# Recognizing a strand edge in a DUF4189 protein

An exposed β-strand poses a chemical problem: a partner must replace the water on its backbone while accommodating the rings and charges around it. Here the strand belongs to a DUF4189 domain-containing protein from *Cardiobacterium hominis*, and the partner is an 83-residue minibinder. All structures and binding outcomes below are predicted, not measured.

Target: MKKTFLTFLTLASGTAIACPGQFDPASGTCTFQGNNGELVQYQEAPPQGYGSSAYQEPPPPQIQYYEVGYAAIAVNDSNSNLHWTVNANSPEEARKEVLASCQQKDGAGAACTVVFGTHEEYFSVTQGQKDGRTTFFFADGTLSFERSMADCQAAGMSDCEDVVIEGQPRRFL

Starting binder: NEDKEKVKEIIREVLEILDTEEAQKALEKGEVYEAPEVGLRIKRDKEKGEIEMNIRLGFTRMEVIVGTLEQLKQFLKEMLEQL

Backbone model:
Amino acid sequence: MKKTFLTFLTLASGTAIACPGQFDPASGTCTFQGNNGELVQYQEAPPQGYGSSAYQEPPPPQIQYYEVGYAAIAVNDSNSNLHWTVNANSPEEARKEVLASCQQKDGAGAACTVVFGTHEEYFSVTQGQKDGRTTFFFADGTLSFERSMADCQAAGMSDCEDVVIEGQPRRFL
Amino acid sequence: NEDKEKVKEIIREVLEILDTEEAQKALEKGEVYEAPEVGLRIKRDKEKGEIEMNIRLGFTRMEVIVGTLEQLKQFLKEMLEQL
């Protein structure tokens, strides 16, 4: 097990990391010398709900269960503009919403095509160029941006660029 | 049953992942660690110093926020025992 109580060179402001200087257990204060040579003192105690004693119990685990909705991506075939929607109640609703968004933003009658749909929490789009033509690569789930980029590069595209990295809103249960 | 066994297998795999140097180093650096094969995403929140774990359990996802890696491991071991 490599986990230890780490002694960092970082300031302990806003973290659960041990005091970077002199800790006074009677007062719960940490004193250290800052980058400018000044003495910096702050209270090492946990958030206000645990009091100011020298010993503080760690907070209990917070557990939340959730689901995510459906997402879809459309492209305007005339100009390669991408549009996407998240948090739909079904794949069919996601498709309807993204087509409506594409036509609203690019104009009624725009040549919008749904090109991707997912029920995963994360998704990404990487854009690449070959022979003056734009191609899109899609991935969903964990590490989606790495997979869409890898697919772009494996296809021999130039100028591979992440153009969408998106997460869906959570529906807590 | 089969659904419980799938969840147990995921929890066992997460416990193994949490013991790797790669996951522990990522948490020490405040980086996100991901294991796509089990839908795992874990990070240390730089603002609060808390560890946030997100994991897919079928159609439902679970977020666990704890103060330490040892608390996370203990929670997962207890969850495994209850299933």

The binder's fourth strand pairs with the target's, with Arg61, Glu63 and Ile65 forming backbone hydrogen bonds to target Tyr66, Gln64 and Gln62. Each variant is made from the current lead, initially the starting binder, and compared with it. Mutations always refer to the binder.

## E28M/P36L

Binder Glu28, in the second helix, has no steady target contact, while loop residue Pro36 rests against target Leu143. It would seem that E28M/P36L leaves predicted affinity about where it was, and the lead stays. The binder repositions, with Met28 meeting target Pro20, Cys30, Phe32 and Tyr42, and Leu36 meeting target Arg147. Gains and losses may cancel.

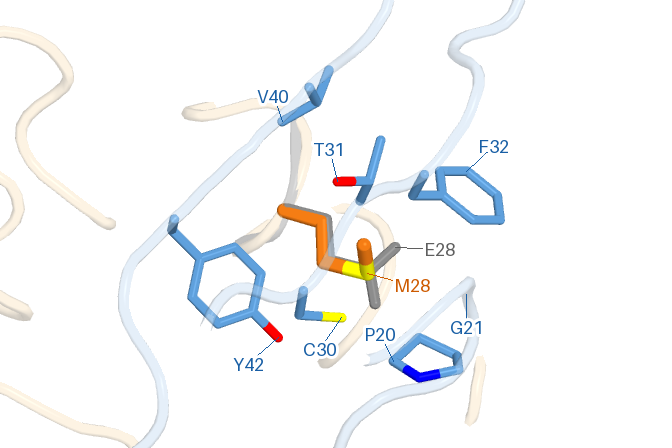
E28M near target Pro20, Cys30, Phe32 and Tyr42, with the old binder overlaid on the new pose (old side chain gray, new orange, target blue). The close-ups each come from a single predicted structure, whose polar contacts are dashed; the text follows the consensus of the predictions, so the two can differ.

## L40M/E50D

Binder Leu40 and Glu50, on the second and third strands, graze target Thr142 and Gln62 respectively. With L40M/E50D, modelled binding drops, and the pair is discarded. Met40 still grazes Thr142, while Asp50 has no steady partner. Contacts gained elsewhere, including a salt bridge from binder Glu52 to target Arg170, leave the decline unexplained.

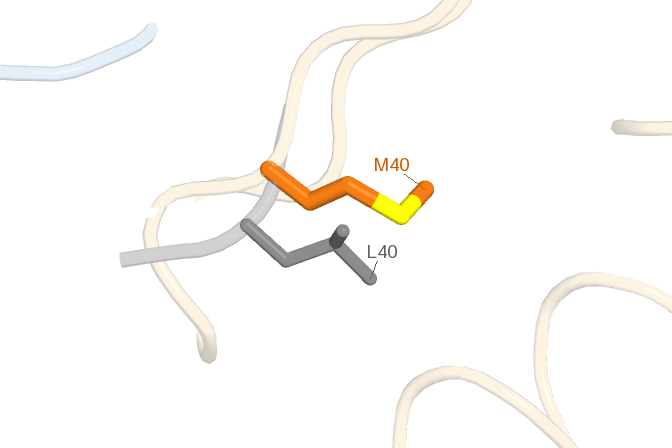
L40M, with no target residue close enough to draw.

## E28A

Binder Glu28, still without a steady partner, now changes alone. Binding of E28A is expected to increase, making it the current lead. In a shifted pose, Ala28 lies against target Phe32 and Tyr42, while binder Gln24 and Lys25 reach target Pro20 and Phe32. Exchanging a carboxylate for a methyl group probably lets the helix settle onto this nonpolar patch.

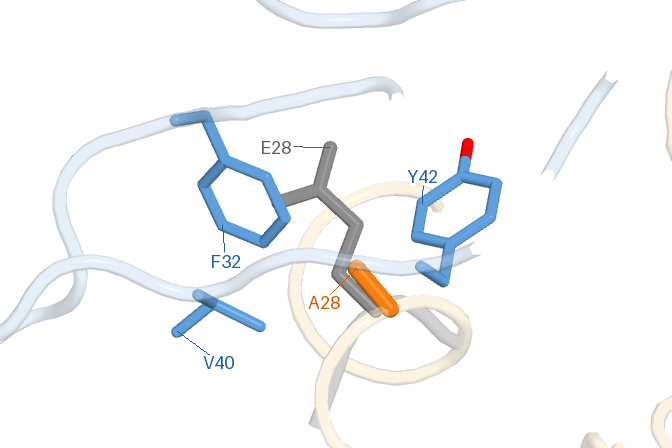
E28A near target Phe32, Val40 and Tyr42, with the old binder overlaid on the new pose.

## E63L

Besides pairing with target Gln64, binder Glu63 touches target Tyr66 and forms a salt bridge with target Arg170. The predicted affinity of E63L is far lower, and it is rejected. No reliable binding mode emerges. Leucine retains the backbone groups, so the missing carboxylate is the likely cause.

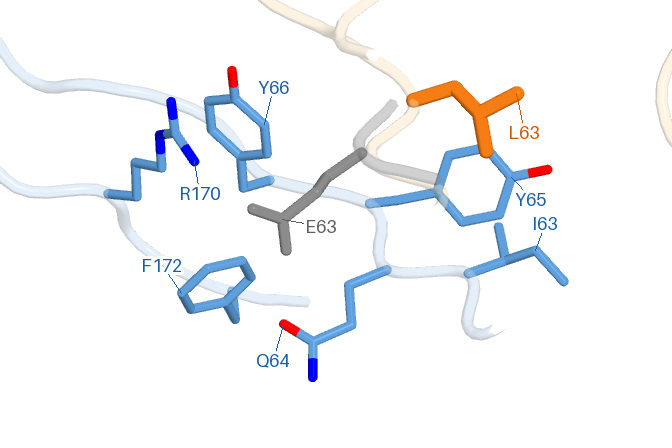
E63L on the earlier pose, near target Gln64, Tyr66, Arg170 and Phe172.

## N54T

Binder Asn54, on the third strand, hydrogen-bonds to target Tyr66. N54T appears to leave computed affinity higher, and it becomes the current lead. Thr54 nestles against the tyrosine instead, while binder Glu63 gains target Phe172 and binder Gln24 gains target Ala18. Threonine's β-branched side chain may suit both the strand and the aromatic neighbor.

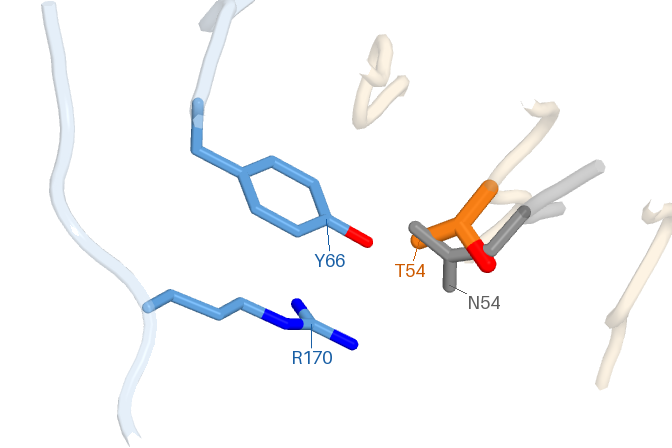
N54T near target Tyr66 and Arg170.

## E31R

Binder Glu31, in a loop, only brushes target Asn35. With E31R, binding holds about steady in the model, and the lead is unchanged. Arg31 finds no lasting partner, suggesting that charge matters little at this peripheral position.

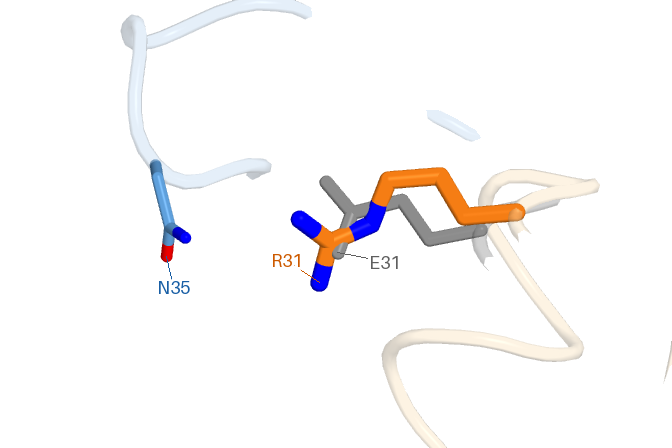
E31R near target Asn35.

## P36N/R44Y

Binder Pro36 touches target Leu143, while second-strand Arg44 lies against target Tyr42 and forms a salt bridge with target Glu44. Binding of P36N/R44Y is expected to decrease sharply, so neither mutation is kept. Asn36 still touches Leu143, but Tyr44 has no steady partner and the binder shifts. The lost charge pair, a looser loop or both could be responsible.

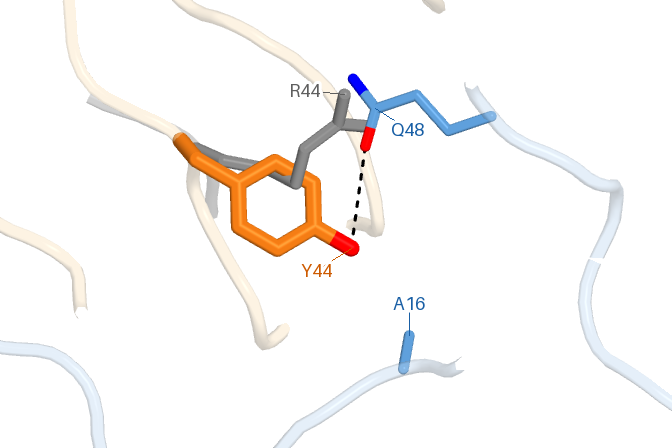
R44Y near target Ala16 and Gln48, with the old binder overlaid on the new pose.

## A28T/M62G

Binder Ala28 contacts target Pro20, Phe32 and Tyr42, and fourth-strand Met62 covers target Ile63 and Tyr65. The modelled affinity of A28T/M62G is far lower, and the lead stays. The binder cannot be placed with confidence. Glycine removes nonpolar cover and favors strands poorly, while threonine may disturb the helix; their effects cannot be separated.

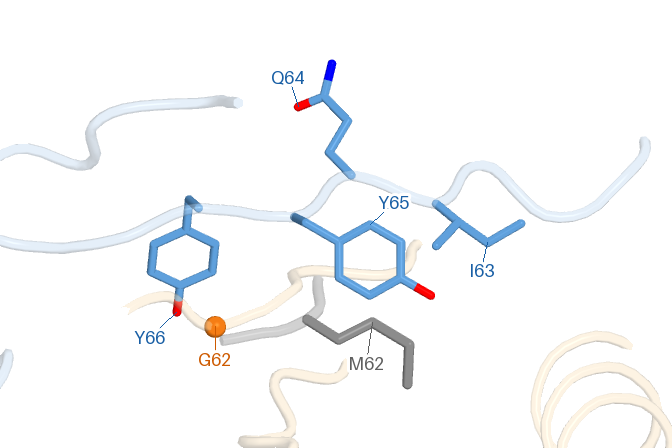
M62G on the earlier pose, near target Ile63, Gln64, Tyr65 and Tyr66.

## I65K

Binder Ile65 pairs with target Gln62 through its backbone. I65K seems to leave predicted affinity about where it was, and is not adopted. Lys65 preserves the pairing, which plausibly depends little on this side chain.

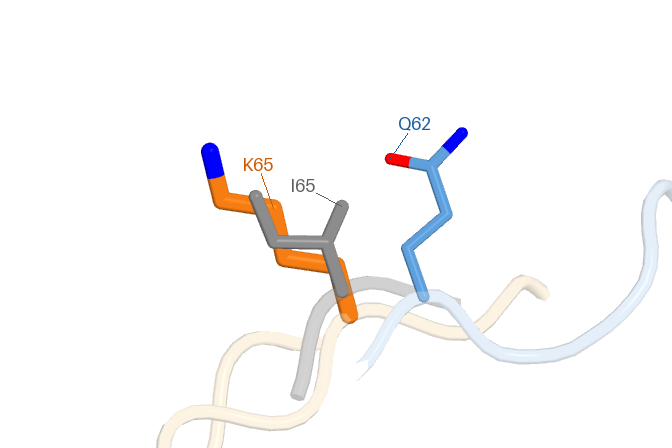
I65K near target Gln62.

## E34L/M79H

Binder Glu34, on the first strand, touches target Thr142 and Leu143 and hydrogen-bonds to the latter's backbone. Met79, in the third helix, grazes target Tyr65. With E34L/M79H, computed binding drops, and the pair is set aside. Leu34 keeps both neighbors but loses the hydrogen bond, while His79 forms one with Tyr65. The trade may be unfavorable, though neither mutation is tested alone.

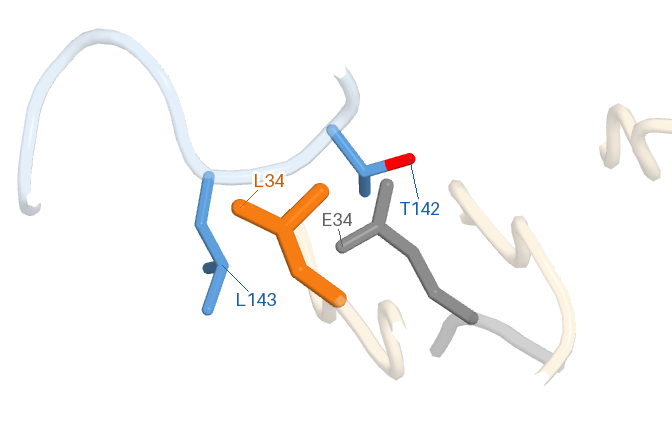
E34L near target Thr142 and Leu143.

## K29P

Binder Lys29, in the second helix, leans on target Phe32. Binding of K29P is expected to stay roughly level with the current lead, which remains in place. Pro29 only skims target Tyr42, and binder Ala28 loses that ring. The contacts do not explain this tolerance.

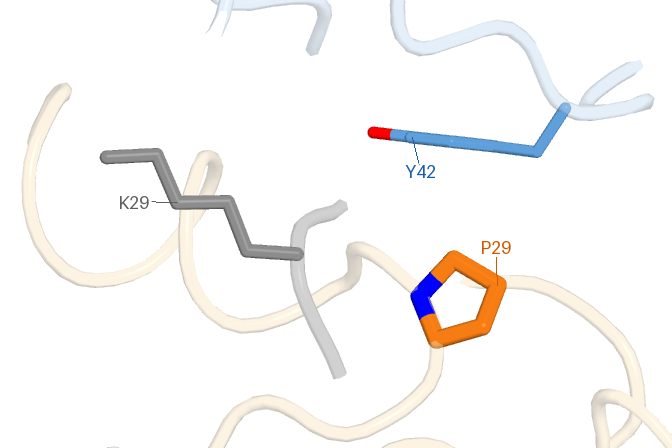
K29P near target Tyr42, with the old binder overlaid on the new pose.

## E63Q

Binder Glu63 now touches target Tyr66 and Phe172 while retaining its strand pairing and its salt bridge to target Arg170. The predicted affinity of E63Q is far lower, and glutamate stays. No dependable pose is found. Glutamine nearly matches glutamate in shape, so, together with E63L, it points to a need for negative charge.

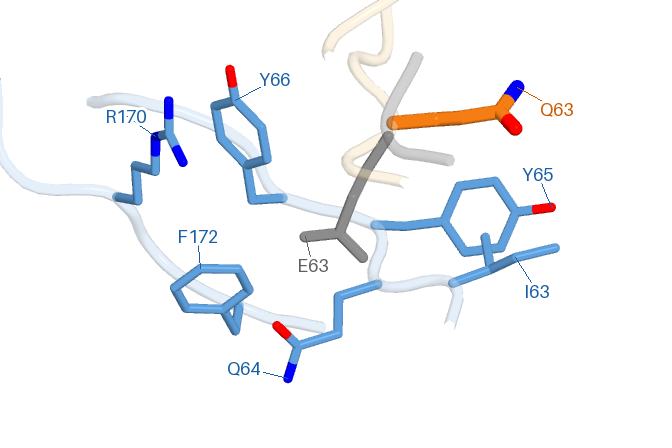
E63Q near target Gln64, Tyr66, Arg170 and Phe172.

## E37D

Binder Glu37 occupies a loop and has no steady target contact. It would seem that E37D leaves modelled affinity lower, so it is dropped. Asp37 also lacks a partner, but binder Gln24 and Glu63 lose target Ala18 and Phe172 respectively. The effect may be indirect, through loop geometry.

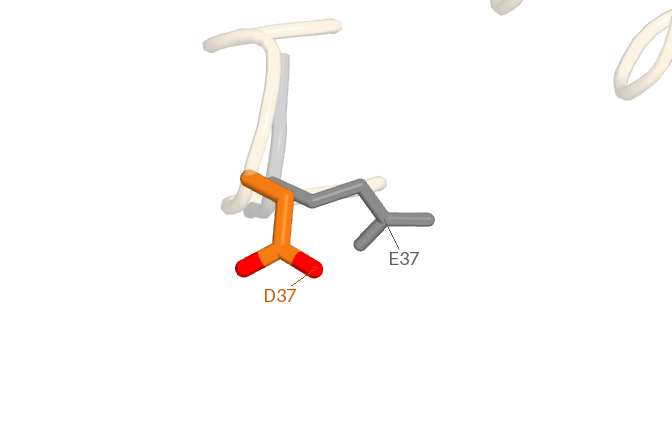
E37D with the old binder overlaid on the new pose and no target residue close enough to draw.

## G67D/F75M

Binder Gly67, in the loop after the fourth strand, has no steady partner, while third-helix Phe75 touches target Ile63. With G67D/F75M, predicted binding rises, and both mutations enter the current lead. Asp67 lies against target Pro58 and Pro59, and Met75 spans target Pro61 and Ile63, although binder Arg44 loses target Tyr42 and Glu44. Better coverage of the prolines may explain the gain, which belongs to the pair.

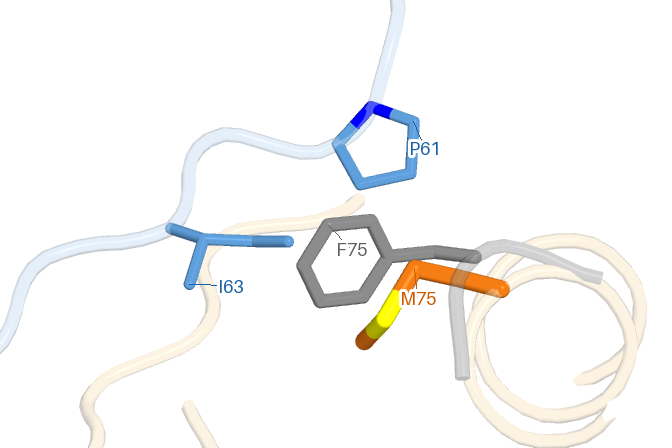
F75M near target Pro61 and Ile63.

## R41A

Binder Arg41, on the second strand, lies against target Tyr122 and hydrogen-bonds to it. Binding of R41A is expected to decrease, and arginine is retained. Ala41 touches target Thr142 in a shifted pose. Binder Arg44 regains its partners, but Pro36, Glu52 and Thr54 lose target Leu143, Arg170 and Tyr66 respectively. Arginine's long, polar side chain probably helps orient the sheet.

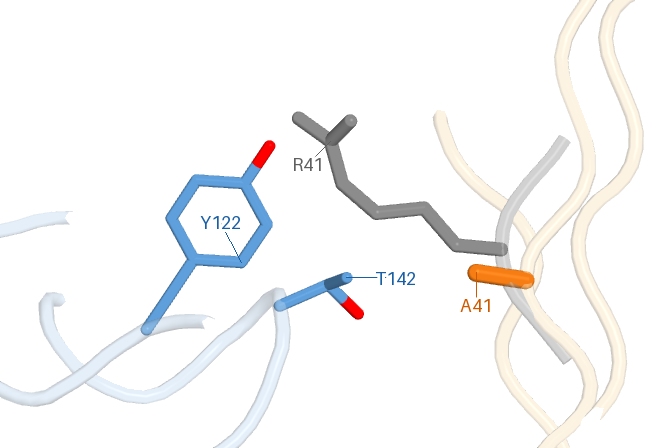
R41A near target Tyr122 and Thr142.

## L40A/E63D

Binder Leu40 grazes target Thr142, while Glu63 engages target Gln64, Tyr66, Arg170 and Phe172. The computed affinity of L40A/E63D is far lower, and the lead stands. The complex has no credible predicted arrangement. Aspartate keeps the charge but may be too short to reach Arg170; L40A could also weaken the binder's fold.

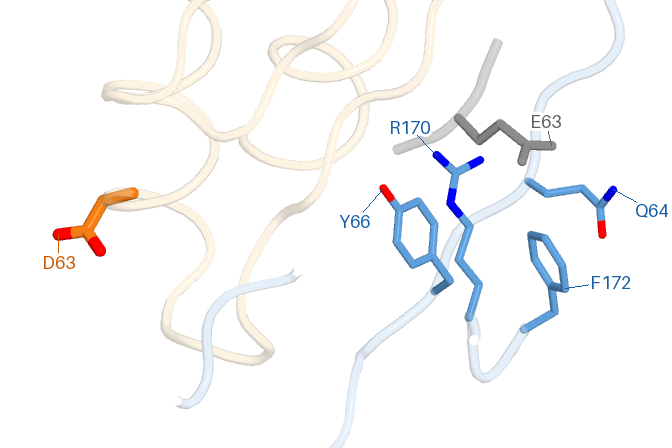
E63D on the earlier pose, near target Gln64, Tyr66, Arg170 and Phe172.

## V66W

Binder Val66, on the fourth strand, rests against target Pro61. V66W appears to leave predicted affinity far lower, and is rejected. Trp66 reaches target Pro60 as well as Pro61, but binder Gln71 loses its hydrogen bond to the backbone of target Pro59. The bulky indole may crowd the adjoining helix.

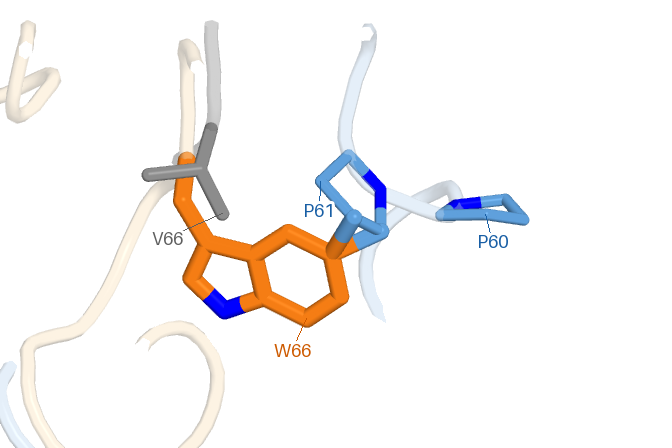
V66W near target Pro60 and Pro61.

## What the target asks of a binder

The best design carries E28A/N54T/G67D/F75M. Its modelled interface is confident, and it is predicted to bind far better than the starting binder.

Final binder: NEDKEKVKEIIREVLEILDTEEAQKALAKGEVYEAPEVGLRIKRDKEKGEIEMTIRLGFTRMEVIVDTLEQLKQMLKEMLEQL

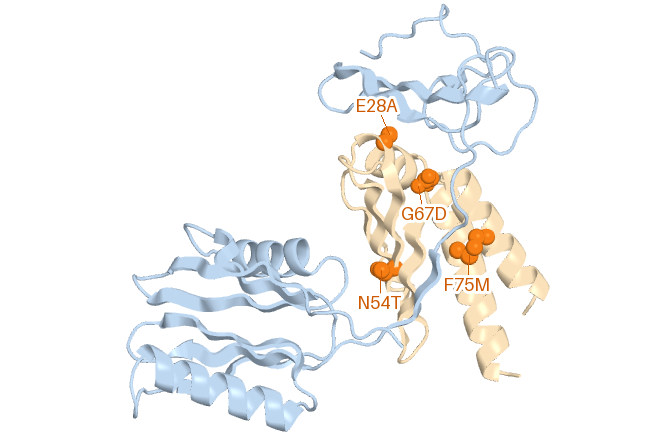
The final complex, with the target pale blue, the binder pale orange and side chains that differ from the start as orange spheres.

The predictions favor backbone pairing through binder positions 61, 63 and 65, with glutamate at 63 facing target Arg170. Binder Glu52 shares that arginine, while Arg56 and Arg61 complement target Glu120. Binder Arg41 is favored against target Tyr122, and Glu34 may be worth keeping for its hydrogen bond to target Leu143.

Around this polar framework, the models prefer modest side chains: binder Ala28 by target Tyr42, Thr54 by Tyr66, and Val66 by Pro61. They also favor binder Asp67 and Met75 together along the target's prolines, and retain Met62 over target Ile63 and Tyr65. Binder positions 29, 31 and 65 tolerate the substitutions tried.

The predictions argue against neutralizing binder position 63, truncating 41 or placing tryptophan at 66. Shortening 63 and introducing glycine at 62 are also suspect, though each appears only alongside another mutation.